User: What chemical problem does this site on a bacterial DUF3303 domain-containing protein pose for a nanobody?

The target: MLFVVLCNAKGGTSKERTERRMTWKAPEGTKLIGEYWLTNEYPNVVQIIEADNVQLMLNAISDWDDFFDISIYPAITAEEGMKNIQEMMK

The starting nanobody: QVQLQESGGGLVQAGGSLRLSCATSTHIGNLKMVAWFRQAPGKEREFVAVLLVSGGITDYANSVKNRFTISRDNAKNTVYLQMNSLKPEDTAVYYCAASLRYGNNASPSSYGNWGQGTQVTVSS

In silico complex, binder last:
């Protein structure tokens, strides 16, 4: 299952959240597919997470709820989206 | 403090349907997770379904997959549990729970706000 995770950092936490990030590993059953640190105010971080189920995705996210206001969206790849469209047009 | 109030419970024959409602005292967008749990006499409270508010992601216990659907109506600040193809083993008190934080969706300890419950009884 693929998720897009938008993270808005809480003020005054830059050093502490960076230090935690340097040692943090995605939990078993999850993969960090991509992570992008944005230079604008919202969102500060975009992650693309693959997880075996919703509970495993939540385990990865809950480690960060103290430093970020987090929004989570289900996603598919463009390739999968194109396949779904082709099946519907049959 | 978020207040939750369940309604829609009752007595139904096996194979029947019910829709439970959970009215919230706050806009649903202020919540991170809203879930349904159930507790049969002499058993532990068990996870039924969860809604992750921001993206509308849902998840279900295996015992209710394809029979139960969690949904919401933001205008009414209400979360629903549509229960179809009900079985006698679905008989329980059903609880609505909400969290302002993310956590293990199946753990009652992840939820800081609970309704008082509504009884669902499925007769054979």
């Amino acid at each position: 299952m693929l998720f897009v995770v938008l993270c808005n950092a809480k003020g005054g936490t830059s050093k502490e959240r960076t230090e935690r990030r340097m040692t943090w590993k995605a939990p078993e059953g999850t993969k960090l597919i991509g992570e992008y640190w944005l230079t604008n105010e919202y969102p500060n971080v975009v992650q693309i997470i693959e997880a075996d189920n919703v509970q495993l995705m939540l385990n990865a996210i809950s480690d960060w709820d103290d430093f970020f206001d987090i929004s989570i969206y289900p996603a598919i790849t463009a390739e999968e989206g194109m396949k779904n469209i082709q099946e519907m047009m049959k | 403090q978020v207040q939750l109030q369940e309604s829609g419970g009752g007595l139904v024959q096996a194979g029947g349907s019910l829709r439970l409602s959970c009215a919230t005292s706050t806009h649903i967008g202020n919540l991170k997770m809203v879930a349904w749990f159930r507790q049969a006499p002499g058993k532990e409270r068990e996870f039924v379904a969860v809604l992750l508010v921001s993206g509308g992601i849902t998840d279900y216990a295996n015992s209710v997959k394809n029979r139960f659907t969690i949904s919401r109506d933001n205008a009414k600040n209400t979360v629903y549990l549509q229960m179809n193809s009900l079985k006698p083993e679905d008989t329980a008190v059903y609880y609505c729970a909400a969290s302002l934080r993310y956590g293990n969706n199946a753990s009652p300890s992840s939820y800081g706000n609970w309704g008082q419950g509504t009884q669902v009884t499925v007769s054979s």

Advisor: A helix and neighboring strands present greasy side chains beside acidic groups and exposed backbone, so a binder must cover the former while satisfying the latter. All structures and binding effects here are a model's estimates, not measurements. Numbering is sequential along each chain, with no antibody scheme.

At the start, the binder's Lys32 in CDR1 forms a salt bridge with target Asp69 and a hydrogen bond to the target's Ile70 backbone. In CDR2, Ser54 and Gly55 hydrogen-bond to the target's Ile72 backbone, while CDR3 lies against the helix.

User: Tell me what the binder edit Ile57→Asp does to affinity.

Advisor: It lowers predicted affinity sharply. Ile57, in CDR2, rests against target Phe3, Val54, Ile72, Tyr73 and Pro74, whereas the variant has no reliable placement. Burying a carboxylate in that nonpolar patch probably costs too much lost hydration.

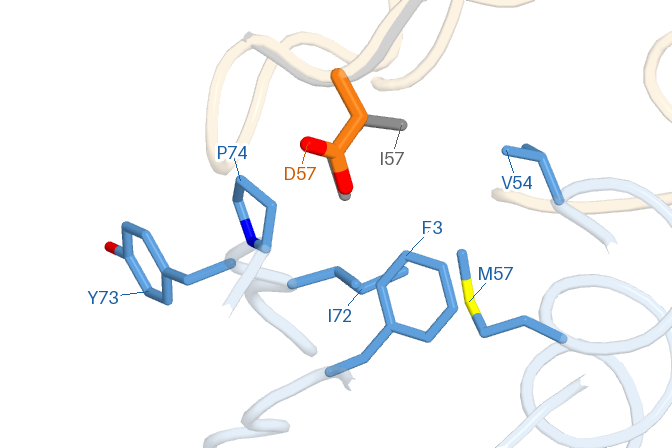
Ile57→Asp overlaid on the earlier pose near target Phe3, Val54, Ile72 and Pro74, with the old side chain gray, the new one orange and the target blue. These views use one predicted model apiece and draw its polar contacts as dashes; the text goes by what most predictions agree on, which may be fewer bonds.

User: Compared with the best design so far, does Tyr102→Arg improve binding?

Advisor: No, predicted binding declines steeply, and the model cannot settle on a pose. Tyr102, in CDR3, covers target Leu58, Ile61, Ile70 and Ile72. Its backbone hydrogen-bonds to target Asp65, and its hydroxyl to the target's Ile70 backbone. A flexible, charged arginine probably suits this greasy surface poorly, despite the nearby acid.

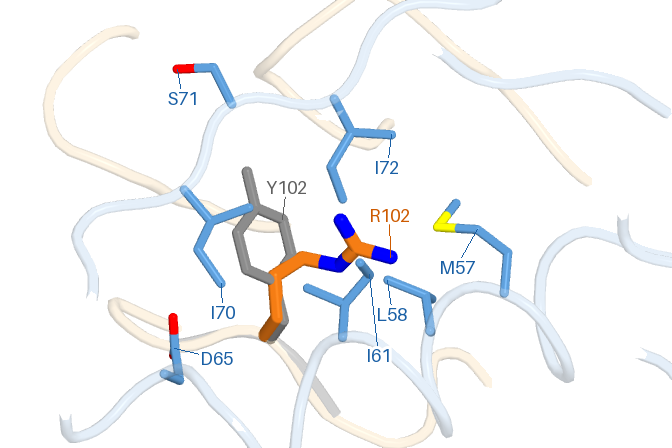
Tyr102→Arg overlaid on the earlier pose near target Leu58, Ile61, Asp65 and Ile70.

User: Determine whether binding rises after Asn105→Ile.

Advisor: Yes, it rises in the prediction, and this becomes the best design so far. Asn105, in CDR3, lies against target Gln55 and Leu58. Ile105 instead makes a backbone hydrogen bond to that glutamine, as does binder Gly103, and binder Leu52 gains contact with target Val54. The benefit may come from the loop settling differently against the helix.

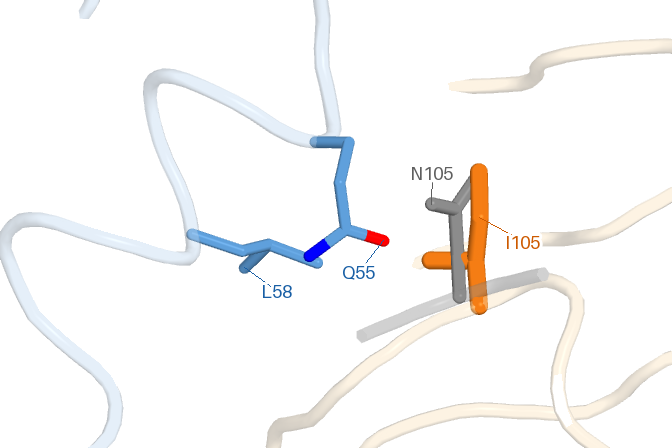
Asn105→Ile beside target Gln55 and Leu58.

User: Identify the impact of Leu52→Tyr + Gly55→Arg + Ile57→Met + Arg101→Phe on binding strength.

Advisor: Predicted strength decreases greatly, with no dependable pose. Before the edits, Leu52 touches target Val54 and Leu58, Gly55 pairs with the target's backbone, Ile57 covers its nonpolar patch, and Arg101 only grazes target Asp65 and Asp66. Bulkier residues might crowd CDR2 off the strand, but no single edit can be blamed.

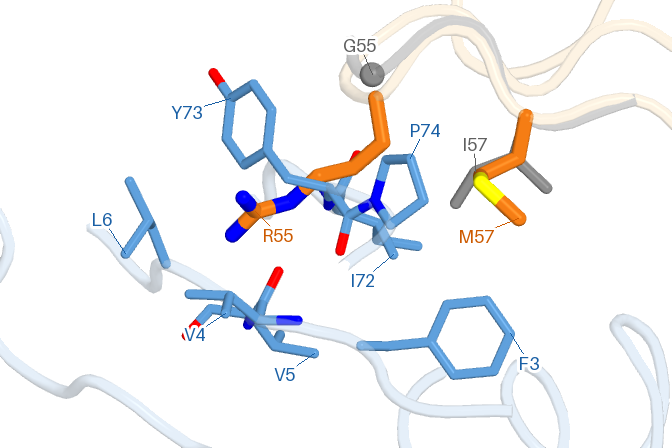
Ile57→Met and Gly55→Arg overlaid on the earlier pose near target Phe3, Ile72, Tyr73 and Pro74.

User: Is Ser54→Ile + Arg101→His + Tyr102→Ser + Ala106→Asn better, worse or the same as the best design so far?

Advisor: Much worse, by prediction, and its position on the target is uncertain. Isoleucine lacks the hydroxyl that Ser54 offers the target's Ile72 backbone, and serine is too small to replace the Tyr102 ring. Those losses seem likelier causes than the edits at Arg101 and Ala106, which have little or no target contact.

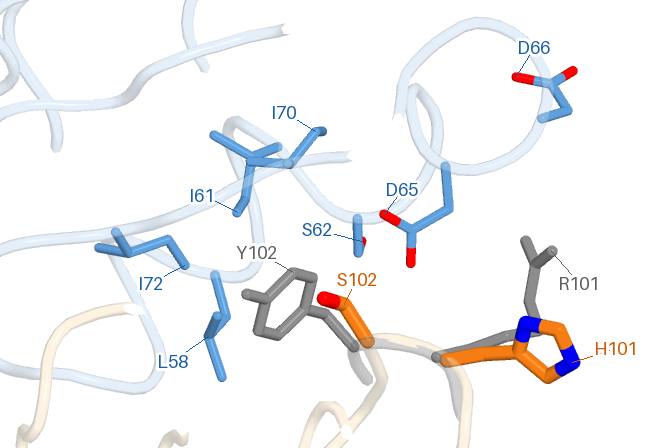
Tyr102→Ser and Arg101→His overlaid on the earlier pose near target Leu58, Ile61, Asp65 and Asp66.

User: What does Lys32→Leu + Ser54→Ala + Tyr102→Phe + Ala106→Gly do to affinity?

Advisor: It lowers predicted affinity heavily, leaving no trustworthy pose. The edits remove the charge that pairs with target Asp69 and the side-chain groups that hydrogen-bond to the target's Ile70 and Ile72 backbone. Glycine may also loosen CDR3. Together they suggest that keeping an aromatic ring is not enough when the polar anchors go.

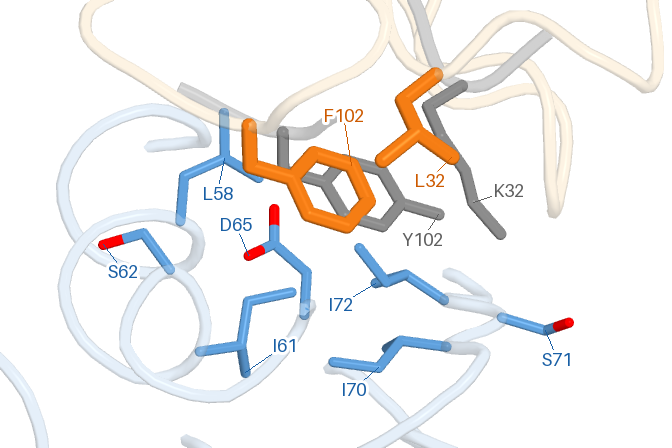
Tyr102→Phe and Lys32→Leu near target Leu58, Ile61, Ile70 and Ile72.

User: Does Ser54→Asp + Gly55→Asp + Thr58→Ser + Tyr102→Glu bind better than the best design so far?

Advisor: No, predicted binding falls far, and no clear pose emerges. Thr58 only brushes target Val54, but the other edits put acids where the binder meets target backbone and greasy side chains. They would probably be costly to bury, and target Asp65 and Asp69 may repel them.

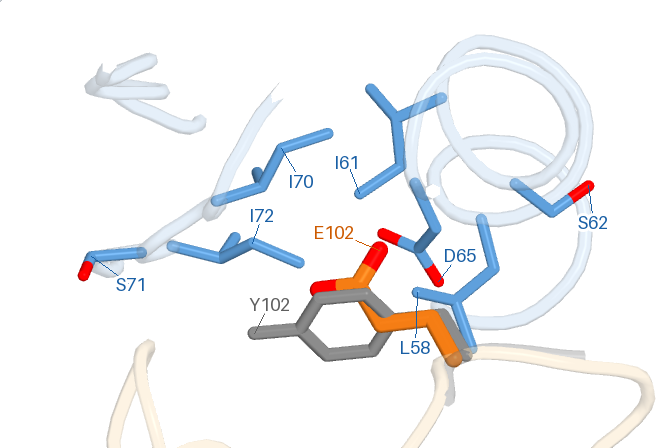
Tyr102→Glu overlaid on the earlier pose near target Leu58, Ile61, Asp65 and Ile70.

User: Determine whether binding rises with Ser54→Tyr + Gly55→Ser + Tyr102→Arg + Gly103→Ala.

Advisor: No, it falls steeply in the model, which cannot place the binder with confidence. Tyr102→Arg is damaging alone and may be explanation enough. The other edits enlarge small residues that hydrogen-bond to target Ile72 and Gln55, but their own effects cannot be separated.

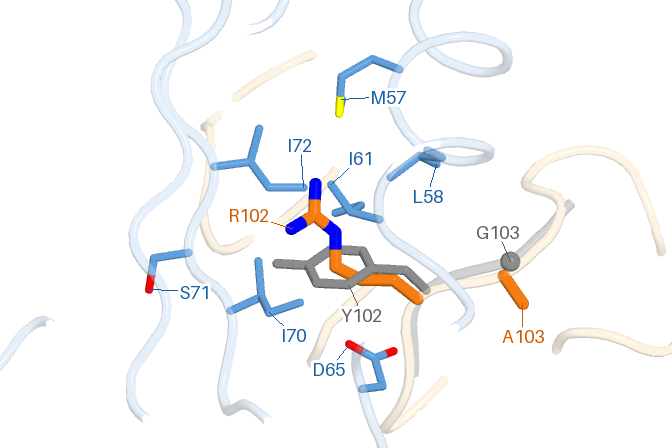
Tyr102→Arg and Gly103→Ala overlaid on the earlier pose near target Leu58, Ile61, Asp65 and Ile70.

User: How does Arg101→Met + Tyr102→Phe + Gly103→Ala + Ile105→Leu affect binding strength?

Advisor: Predicted strength decreases greatly, though a pose remains. Phe102 keeps tyrosine's nonpolar contacts and the backbone bond to target Asp65, but loses the bond to target Ile70. Ala103 loses glycine's bond to target Gln55, Met101 stays peripheral, and binder Leu52 leaves target Val54. Leu105 adds packing on target Val54, Gln55 and Leu58, which apparently cannot offset the losses.

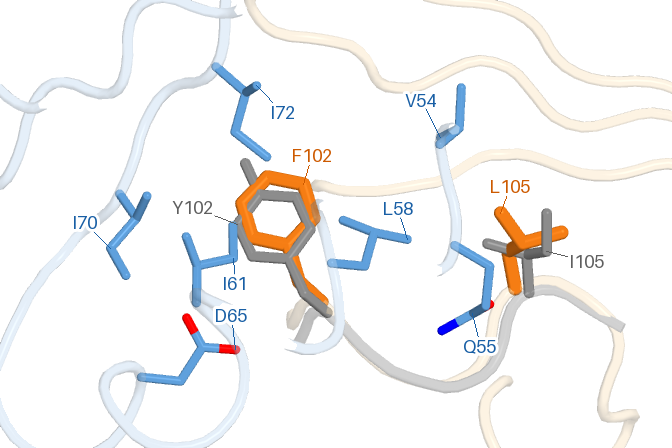
Tyr102→Phe and Ile105→Leu near target Val54, Gln55, Leu58 and Ile70.

User: Is Ser54→Arg + Thr58→Ala + Asp59→Asn + Ile105→Asp better, worse or the same?

Advisor: Far worse in the prediction, without a credible pose. A long arginine replaces the small serine against target Ser71 and Ile72, and an acid replaces Ile105 beside the helix. Either could disrupt the fit, and the milder edits at Thr58 and Asp59, both near target Val54, may contribute.

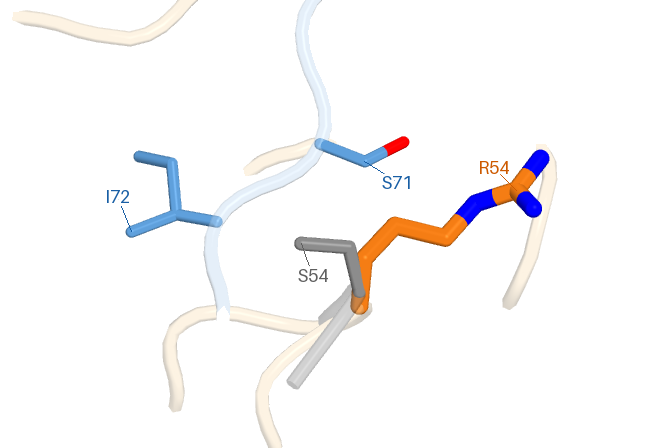
Ser54→Arg overlaid on the earlier pose beside target Ser71 and Ile72.

User: Tell me what Tyr102→Thr does to affinity.

Advisor: It lowers predicted affinity sharply, and the pose becomes uncertain. Threonine has a hydroxyl, but is probably too short to cover target Leu58, Ile61 and Ile72 while reaching the target's Ile70 backbone. Since this edit adds no charge, it suggests that size and shape matter here too.

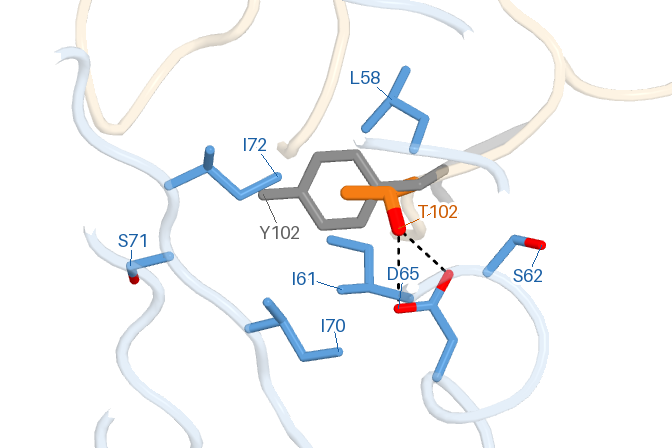
Tyr102→Thr near target Leu58, Ile61, Ile70 and Ile72.

User: Compared with the best design so far, does Leu52→Ile + Gly56→Asp + Asn104→Ile + Ser107→Ala improve binding?

Advisor: Yes, predicted binding improves, and all four edits carry forward. Ile52 only skims target Val54, Leu58 and Ile72, where leucine sat against the first two. Ile104 grazes target Gln55, as asparagine did, and also target Asn59. Positions 56 and 107 make no lasting contact before or after, and binder Ile57 loses target Tyr73. These contacts do not explain the gain; a better loop shape is one possibility.

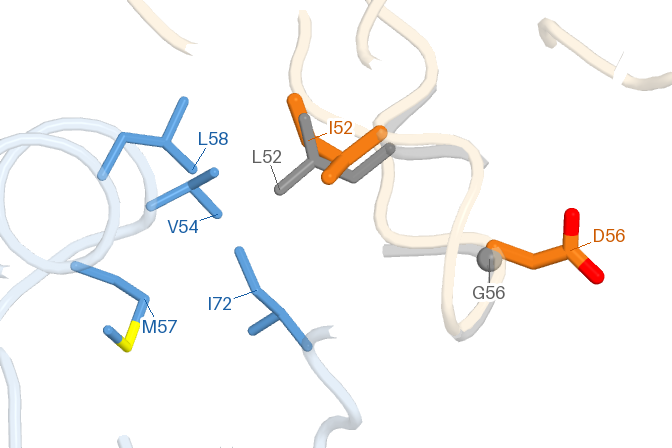
Leu52→Ile and Gly56→Asp near target Val54, Leu58 and Ile72.

User: Determine whether binding rises after Ile52→Leu + Ser54→Thr + Tyr102→Leu + Ile105→Leu.

Advisor: No, it falls a long way in the prediction. Leu52 rests on target Leu58, and Leu105 matches Ile105, which by now packs against target Val54, Gln55 and Leu58. But Thr54 trades serine's hydrogen bond for packing, and Leu102 loses both of tyrosine's hydrogen bonds and its contact with target Ile61. The Lys32 salt bridge and Gly103 hydrogen bond also disappear from the binder. Nonpolar contact seems unable to replace this network.

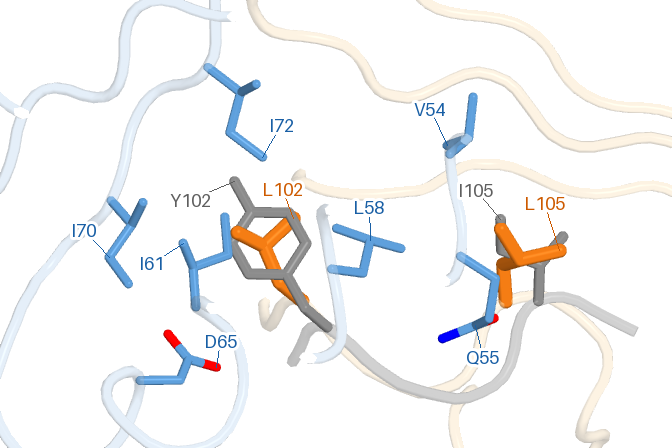
Tyr102→Leu and Ile105→Leu near target Gln55, Leu58, Ile61 and Ile70.

User: Identify the impact of Leu100→Phe on binding strength.

Advisor: Predicted strength is essentially unaffected, so Leu100 stays. Neither side chain makes steady contact with the target from this CDR3 position, so the ring presumably has nothing to grip.

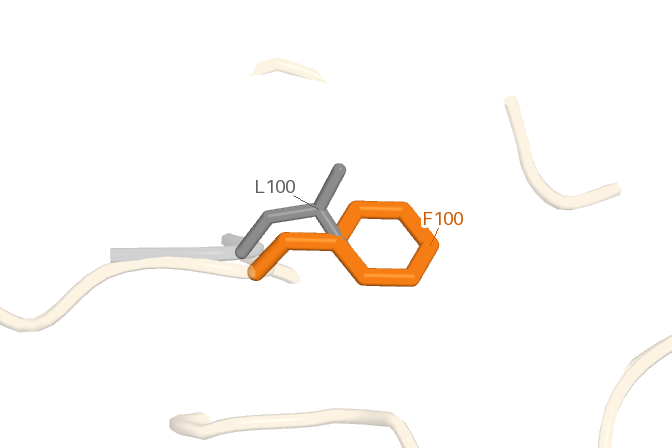
Leu100→Phe, with no target residue close enough to draw.

User: Is Ile52→Leu + Leu100→Tyr + Ile104→Leu + Ile105→Lys better, worse or the same as the best design so far?

Advisor: About the same by prediction, so it is not adopted. Lys105 gives up target Val54 and Leu58 but keeps its packing and backbone bond with target Gln55. Binder Leu52 and Met33 now rest on target Leu58, perhaps compensating. Tyr100 stays clear of the target, and Leu104 touches it as lightly as isoleucine does.

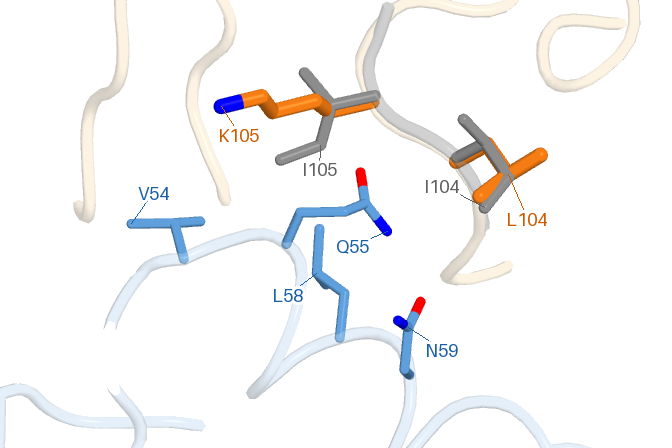
Ile105→Lys and Ile104→Leu near target Val54, Gln55, Leu58 and Asn59.

User: What does Asp59→Glu do to affinity?

Advisor: It leaves predicted affinity about unchanged, and Asp59 stays. The longer CDR2 side chain turns a glancing contact with target Val54 into packing, and binder Arg101 gains a salt bridge to target Asp65. Such peripheral contacts may barely repay the water they displace.

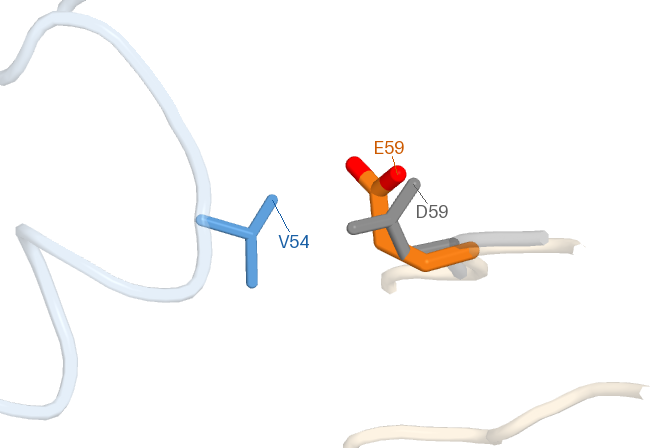
Asp59→Glu beside target Val54.

User: Does Gly112→Ala improve on the best design so far?

Advisor: No, predicted binding is on a par, so Gly112 stays. Neither residue engages the target steadily, and CDR3 apparently accommodates the extra methyl group.

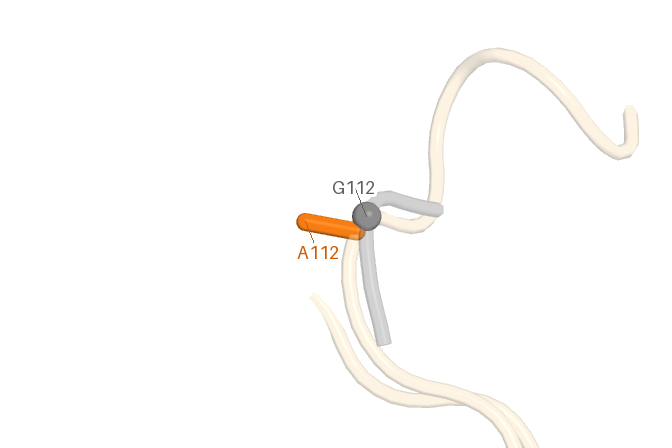
Gly112→Ala, with no target residue near enough to show.

User: Which design is best overall, and what does this target want from a binder?

Advisor: The best carries Leu52→Ile + Gly56→Asp + Asn104→Ile + Asn105→Ile + Ser107→Ala. It is predicted to bind far better than the start, with moderate confidence in its interface.

Its sequence: QVQLQESGGGLVQAGGSLRLSCATSTHIGNLKMVAWFRQAPGKEREFVAVLIVSGDITDYANSVKNRFTISRDNAKNTVYLQMNSLKPEDTAVYYCAASLRYGIIAAPSSYGNWGQGTQVTVSS

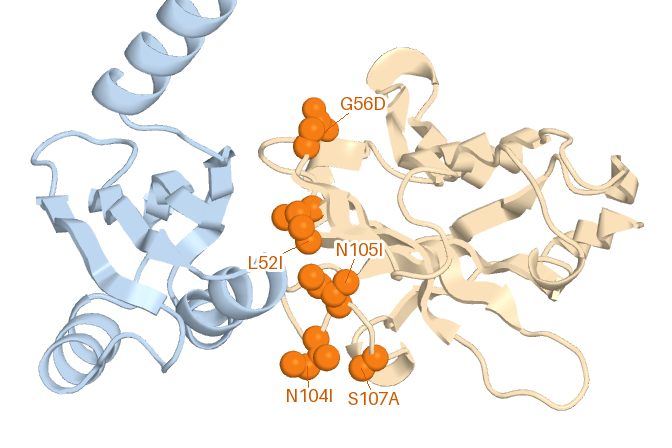
The final complex, with the target pale blue, the binder pale orange and side chains that differ from the start as orange spheres.

The predictions favor nonpolar cover combined with well-placed hydrogen bonds. Binder position 102 suits tyrosine, whose ring covers target Leu58, Ile61, Ile70 and Ile72 while its hydroxyl reaches the strand backbone. Position 57 suits a hydrophobic residue such as isoleucine against target Phe3, Val54, Ile72 and Pro74. At 105, isoleucine is favored over asparagine beside the helix, though lysine is tolerated alongside other edits.

The polar anchors appear worth keeping, although they change only in combinations: binder Lys32 for target Asp69 and Ile70, small Ser54 and Gly55 for the target's Ile72 backbone, and Gly103 for target Gln55. The predictions argue against an acid at 57, a charged or short residue at 102, and trading hydrogen bonds for extra packing. The edits tried at binder positions 59, 100 and 112 alone offer little predicted gain.